The target is a universal stress protein from Lentzea, or possibly one domain of it.

Target sequence: TALALAAHGKCPLVVVRGTAVPDGPIVVGVDGSPTSEAAIAFAFEAASRRGVPLIAAMAYQDFVVEGGYQSSRIVFDWAEVEADERRLLAERLAGREEKHPEVKVERVVLWDRAAPALLGLAARAQLLVVGSHGRGGFAGMLLGSTSRTLVYHSPCPLAIVRPS

Starting binder sequence: MSFEELKKEIQNGNASRVIELLDEAYKSGAYDSFSVKELIEIYTLAAQKLDNDKNATEEEIKQFGKVALPLYLKIRRKMFHGGQ

Folding the sequences together gives this model.
Amino acid sequence: TALALAAHGKCPLVVVRGTAVPDGPIVVGVDGSPTSEAAIAFAFEAASRRGVPLIAAMAYQDFVVEGGYQSSRIVFDWAEVEADERRLLAERLAGREEKHPEVKVERVVLWDRAAPALLGLAARAQLLVVGSHGRGGFAGMLLGSTSRTLVYHSPCPLAIVRPS
Amino acid sequence: MSFEELKKEIQNGNASRVIELLDEAYKSGAYDSFSVKELIEIYTLAAQKLDNDKNATEEEIKQFGKVALPLYLKIRRKMFHGGQ
Repeated sequence: TALALAAHGKCPLVVVRGTAVPDGPIVVGVDGSPTSEAAIAFAFEAASRRGVPLIAAMAYQDFVVEGGYQSSRIVFDWAEVEADERRLLAERLAGREEKHPEVKVERVVLWDRAAPALLGLAARAQLLVVGSHGRGGFAGMLLGSTSRTLVYHSPCPLAIVRPS
Repeated sequence: MSFEELKKEIQNGNASRVIELLDEAYKSGAYDSFSVKELIEIYTLAAQKLDNDKNATEEEIKQFGKVALPLYLKIRRKMFHGGQ
């Protein structure tokens, strides 16, 4: 049930499910994809207009799922990996933070898959915001697997933002 | 060292040889010329070699992680910044 009536613009698809925590934060999922960038922009605007904090969450286990081989034996310095992931998240947020200095932003980086991580945060949120698909998306794709999972399970309202 | 040369050397090596190859590739800057898809392929082949090497020692497993980390991080950064 798309928002087809917004034929001339890029409208988020909003799934009204679950219960918004009153005055709770807005949560946005970040993975570096074009749809993720659109989701960040939408989430900052929403947080600014509503006067609530923004939680920007990045789950970084998905690299392994989307094209990498998952070794059963390799042991990385996971503190170094996490530090690099935090740097990547900060890079994606910097321009929007400059544009919206009034928005209080909490950055969350988790070794987890995207859907479980976001569902956990959504339990205390008024709105969960994600792109329609992640890095594995292609032209014409309507929803990626993470977005589909969130449609069925989000404990709060969900905004799915499509690429421009 | 070219992507094809590195790929061939990994395919023919054991865990110990792959450790040397990854270390040399990083130190020589070879990864800078590889696409993200090529980097993922190198990582996949190297990781498979480690997993399949029944003779790899605990020290070799630890060293493998150390030499593979720069490759893993470069792949992650390229993927995150919109790269295939």

The site combines a loop bearing target Tyr69, Arg73, Ile74 and Phe76 with helical stretches bearing Phe63, Glu80, Asp84, Glu85, Leu88 and Arg92. The starting binder meets it mainly through its third and fourth helices. Every structure and binding effect described here is computed rather than measured. Each mutant is made from and compared with the incumbent, the best design so far.

Problem. What happens when the binder takes Asn55Asp in a loop and Glu60Gln in helix 4?

Solution. The predicted effect is neutral. Neither position touches the target steadily before or after, which probably explains why moving a negative charge between them matters little. The starting design remains the incumbent.

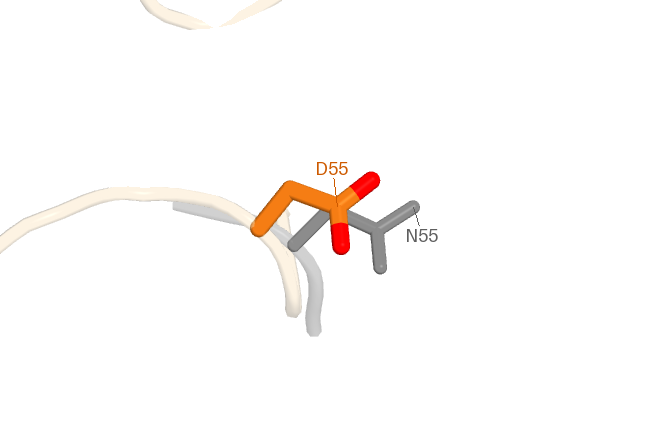
Asn55Asp is shown with the old side chain gray and the new one orange, while target residues, blue in the close-ups, are too distant to appear here. In every panel, a dashed line is a polar contact in that particular model; some don't hold up in repeat predictions, and the text doesn't count them.

Problem. How does Leu69Lys, in binder helix 4, fare?

Solution. It is predicted to destabilize the complex and is dropped. Leucine rests against target Phe76 and Glu80. Lysine keeps Phe76, reaches Val81 and forms a salt bridge with Glu80, but binder Arg77 loses its bridge to target Asp84. The new ion pair may not repay the cost of placing a charge beside hydrophobic side chains.

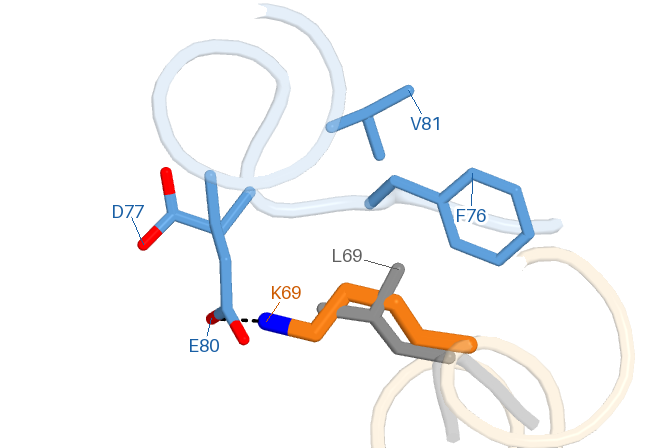
Leu69Lys is shown with target Phe76, Asp77, Glu80 and Val81.

Problem. What does Gln48Met do in binder helix 3?

Solution. The ranking is essentially unchanged, and the incumbent stays. Glutamine and methionine both lie against target Tyr69. They are similar in length, and this contact seems indifferent to a polar or nonpolar tip.

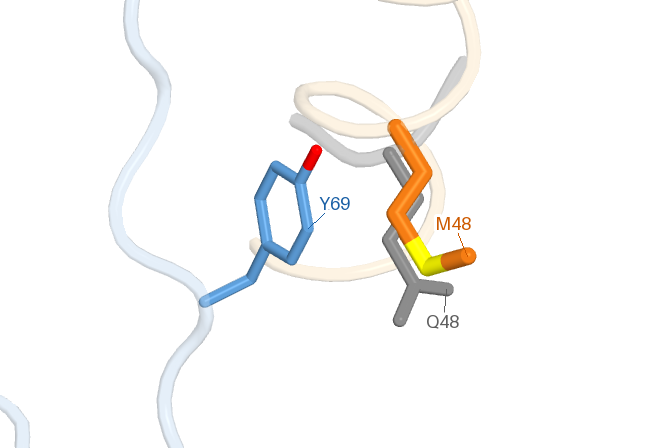
Gln48Met is shown beside target Tyr69.

Problem. Binder helix 3 receives Leu50Val. What is the effect?

Solution. The calculation has no clear preference, so leucine stays. Leucine contacts target Arg73 and Ile74 and hydrogen-bonds to Arg73 through its backbone. The shorter valine only grazes Arg73, but binder Asp51 gains a backbone hydrogen bond to that residue and binder Tyr43 trades target Ile74 for Phe63. Such adjustments may offset the loss.

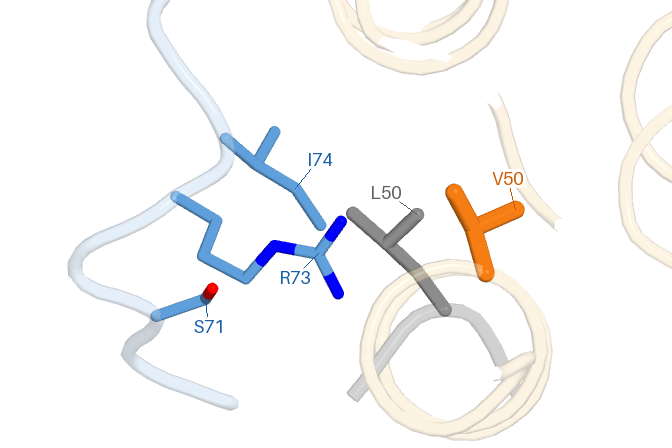
Leu50Val is shown with target Ser71, Arg73 and Ile74.

Problem. How does a mutant with Leu50Tyr in helix 3 and Phe80Leu in helix 4 compare?

Solution. It ranks lower and is discarded. Tyrosine keeps the backbone hydrogen bond to target Arg73 but loses the packing against Arg73 and Ile74. Binder Phe80 lies among target Asp31, Gly32, Met58, Leu88 and Arg92, whereas leucine merely brushes Asp31 and Gly32. Lost packing at either position could be responsible.

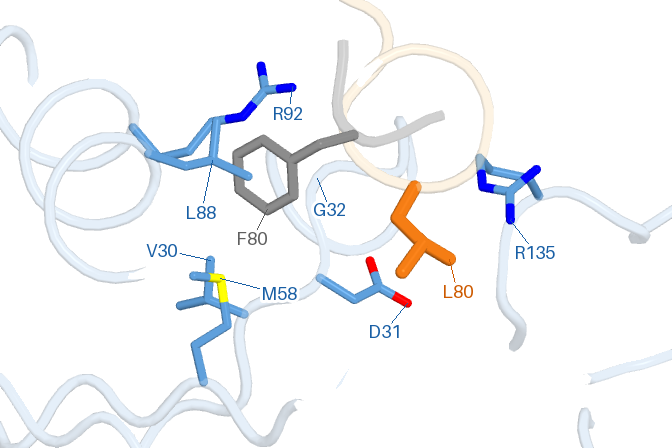
Phe80Leu is shown among target Asp31, Gly32, Met58, Leu88 and Arg92.

Problem. What follows from pairing Leu50Lys with Gly65Leu, in binder helix 4?

Solution. The predicted effect is negative, and neither substitution is kept. Leu65 settles against target Phe76, which glycine hardly reached. Lys50, however, makes little contact with target Arg73 or Ile74, and binder Ile61 loses its contact with Arg73. A positive charge may be unwelcome near that arginine, though the added bulk at position 65 could also be the cause.

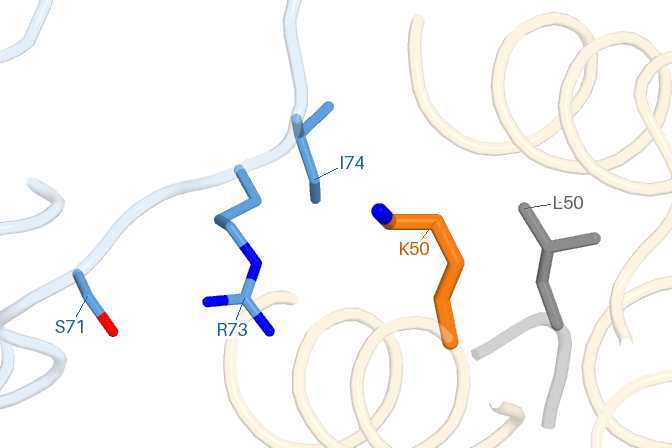
Leu50Lys is shown with target Ser71, Arg73 and Ile74.

Problem. Does His81Leu, late in binder helix 4, change the prediction?

Solution. The mutant ranks about level with the incumbent, which stays. Histidine hydrogen-bonds to target Arg92, while leucine lies against target Leu88 instead. Trading a polar contact for a hydrophobic one appears to come out even.

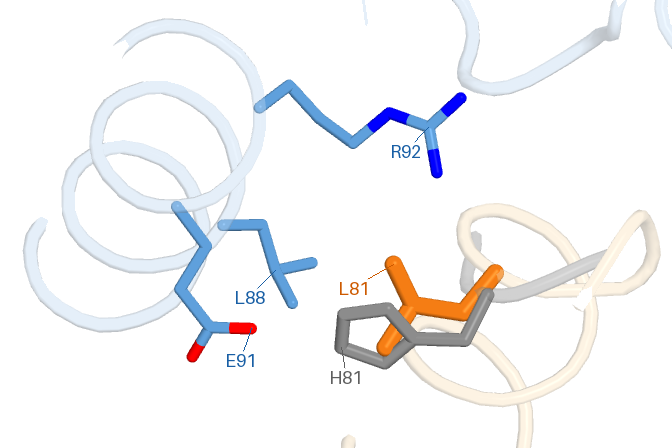
His81Leu is shown with target Leu88, Glu91 and Arg92.

Problem. Helix 4 takes both Arg76Lys and His81Asn. How does the binder fare?

Solution. The calculation disfavors the pair, and it is set aside. Lysine preserves the salt bridge to target Glu85 but lacks arginine's packing against it. Asparagine loses the hydrogen bond to target Arg92 and finds no lasting replacement, and binder Met79 leaves target Phe63. Keeping the charge is apparently not enough here, although the two substitutions cannot be judged separately.

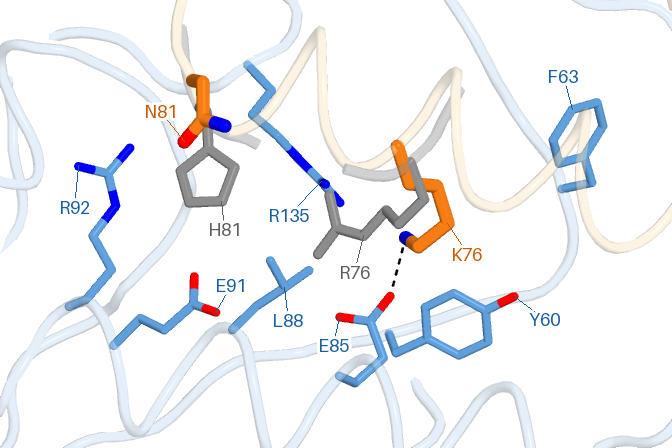
Arg76Lys and His81Asn are shown with target Phe63, Glu85, Leu88 and Arg92.

Problem. What is the result of Leu50Phe together with Leu73Val, in binder helix 4?

Solution. This mutant ranks lower, leaving the starting design in place. Like tyrosine, Phe50 retains the backbone hydrogen bond to target Arg73 without leucine's packing. Val73 still touches target Asp84. An aromatic ring may fit position 50 poorly, but valine's weak tendency to form helices is another possible explanation.

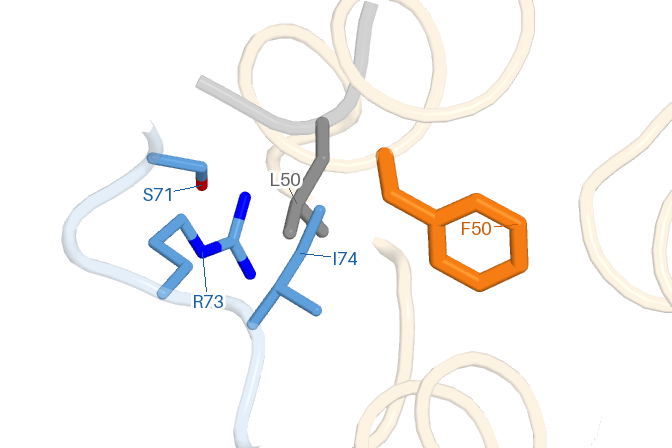
Leu50Phe is shown with target Ser71, Arg73 and Ile74.

Problem. What do Leu73Lys and Phe80Ile do together in binder helix 4?

Solution. They are predicted to stabilize the complex, and the mutant becomes the incumbent. Lys73 keeps leucine's contact with target Asp84 and adds packing and a salt bridge with Glu80, plausibly a good match for this acidic patch, although binder Arg77 loses its bridge to Asp84. Ile80 gives up target Gly32 and the backbone hydrogen bond to Arg92. Unlike the earlier leucine, it still nestles against Asp31, Met58, Leu88 and Arg92. Neither substitution can be credited alone.

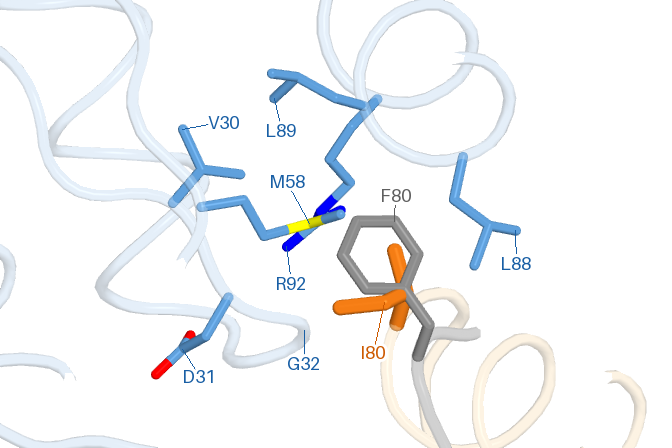
Phe80Ile is shown among target Asp31, Met58, Leu88 and Arg92.

Problem. How does the new incumbent respond to Arg76Met and Met79Ala, both in helix 4?

Solution. The predicted effect is strongly negative, and the mutant is rejected. Arg76 lies against target Tyr60 and Glu85 and forms a salt bridge with the latter, while methionine only skims Gln61 and Phe63. Met79 contacts target Phe63, Glu66 and Arg135, and alanine holds none of them. The binder also shifts on the target, suggesting that one or both original side chains help set its position.

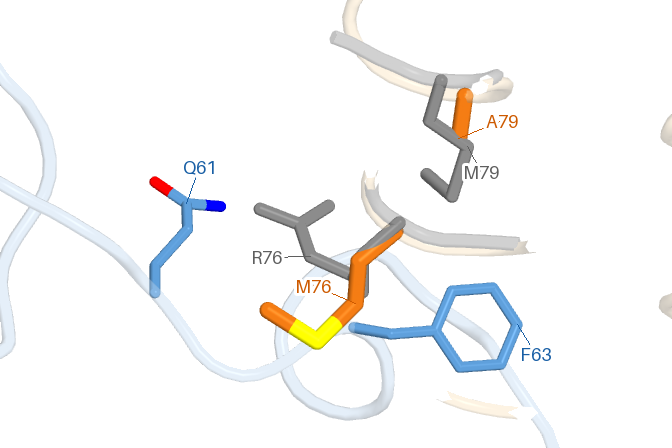
Arg76Met and Met79Ala are shown near target Gln61 and Phe63, with the old binder laid onto the new pose.

Problem. What does His81Ile do in binder helix 4?

Solution. It is favored by the calculation and joins the incumbent. Histidine, which in this background hydrogen-bonds to target Glu91, gives way to a side chain that leans on Glu91 and Arg92. Long charged residues have nonpolar stems, which isoleucine may cover well. Leucine made no clear difference here, but it sat beside binder Phe80, so either shape or context could distinguish the two.

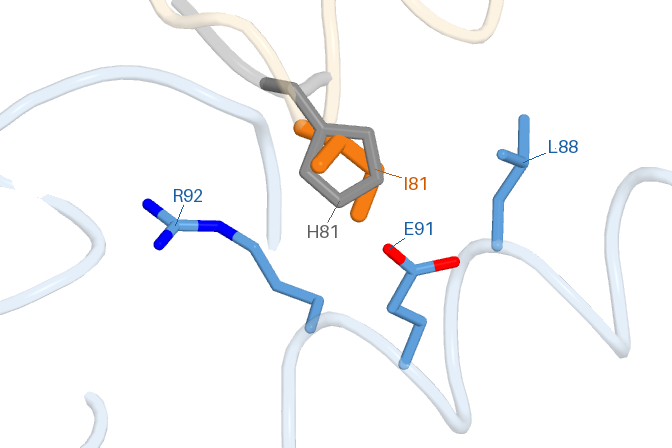
His81Ile is shown with target Leu88, Glu91 and Arg92.

Problem. How do Leu69Glu and Lys73Gln affect binder helix 4?

Solution. The pair is predicted to destabilize the complex and is not retained. Glu69 keeps target Phe76, reaches Val81 and hydrogen-bonds to the backbone of Asp77, but brings a negative charge close to Glu80. Gln73 still touches target Asp84 but loses the salt bridge to Glu80. Replacing attraction with repulsion at that glutamate is a likely explanation.

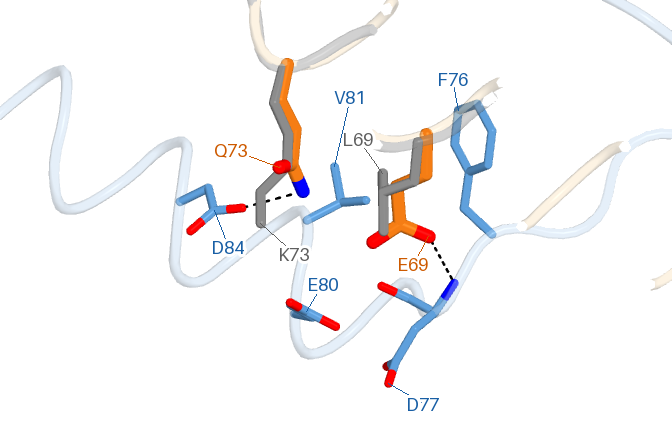
Leu69Glu and Lys73Gln are shown with target Phe76, Asp77, Glu80, Val81 and Asp84.

Problem. What comes of Ile40Arg in binder helix 3 combined with Ile61Leu in helix 4?

Solution. The predicted effect is positive, and both are carried forward. Ile40 scarcely reaches target Glu66, Gly67 and Gly68, whereas the longer arginine lies against Phe63. Leu61 touches target Arg73, as isoleucine did. Target Tyr69 gains binder Tyr43 as a partner while losing Gln48 and Asp51. Arginine can interact well with an aromatic ring, but the gain may come from either substitution or from this rearrangement.

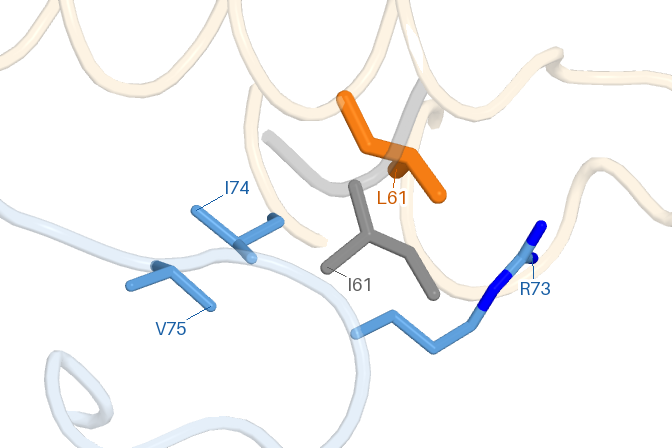
Ile61Leu is shown with target Arg73, Ile74 and Val75.

Problem. What is the effect of Asp51Ser in binder helix 3?

Solution. The prediction hardly moves, so aspartate stays. Serine loses the hydrogen bond to target Ser71 but keeps the backbone bond to Arg73. The acidic side chain seems dispensable in this design.

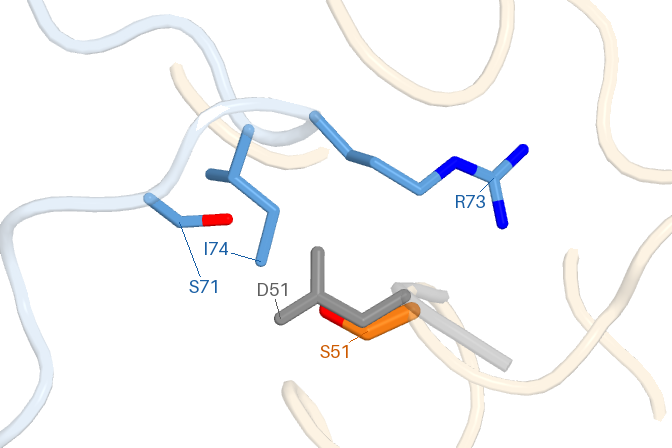
Asp51Ser is shown with target Ser71, Arg73 and Ile74.

Problem. How does the binder fare with Arg76Asp and Arg77Lys in helix 4?

Solution. It ranks far lower and is discarded. In the incumbent, Arg76 rests on target Phe63 and pairs with Glu85, while Arg77 rests on Leu88 and pairs with Glu91. The mutant cannot be placed reliably on the target, so its contacts are unknown. Aspartate would presumably repel Glu85, though Lys77 may contribute too.

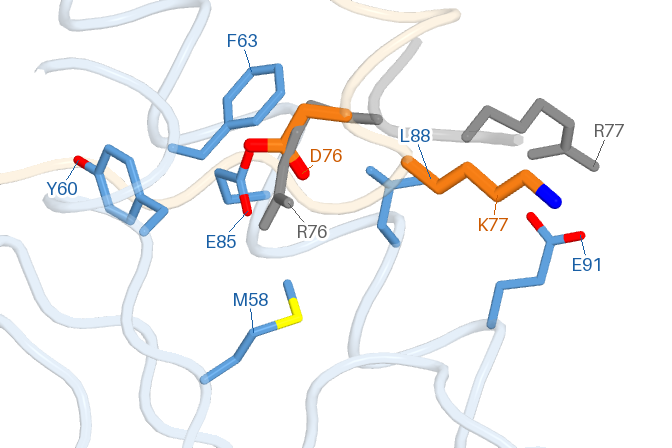
Arg76Asp and Arg77Lys are shown with target Phe63, Glu85, Leu88 and Glu91, the mutant being laid onto the incumbent's pose.

Problem. What does Leu61Phe do in binder helix 4?

Solution. The predicted effect is negligible, and leucine is retained. Phenylalanine keeps the contact with target Arg73 and adds Ile74, but binder Leu50 and Asp51 lose their backbone hydrogen bonds to Arg73, and Asp51 its bond to target Ser71. The extra packing and the lost bonds may cancel.

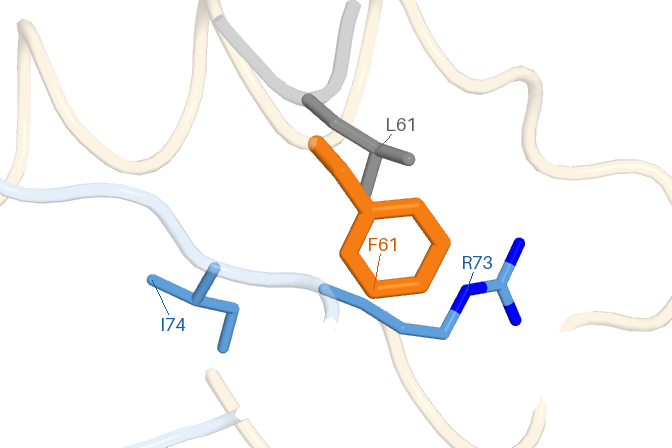
Leu61Phe is shown with target Arg73 and Ile74.

The best design carries Ile40Arg, Ile61Leu, Leu73Lys, Phe80Ile and His81Ile. It ranks far higher than the start, and its interface is predicted with confidence.

Final binder sequence: MSFEELKKEIQNGNASRVIELLDEAYKSGAYDSFSVKELREIYTLAAQKLDNDKNATEEELKQFGKVALPLYKKIRRKMIIGGQ

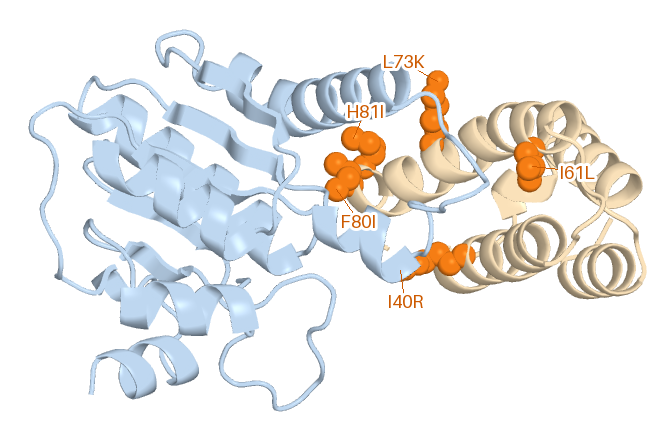
The final complex is shown with the target pale blue, the binder pale orange and the side chains that differ from the start as orange spheres.

Against this target, the predictions favor a fourth helix that offers positive charge to the acidic residues and nonpolar surface around them. Binder Lys73 pairs with target Glu80, Arg76 with Glu85 and Arg77 with Glu91. Every mutant lacking Arg76 ranks lower, though each carries a second substitution. Target Phe63 is surrounded by binder Arg40, Tyr72, Ile75, Arg76 and Met79, and isoleucines at binder positions 80 and 81 cover target Leu88 and Arg92. Binder position 69, beside target Phe76, is best left hydrophobic.

Along the target's loop, backbone hydrogen bonds hold Arg73, and the calculation tolerates more variety, including Met48, Val50, Ser51 and Phe61 in the binder. It disfavors the mutants with an aromatic residue or lysine at binder position 50, a charge at 69, or leucine at 80. The largest predicted losses come when Arg76 gives up its positive charge and a helix neighbor changes with it.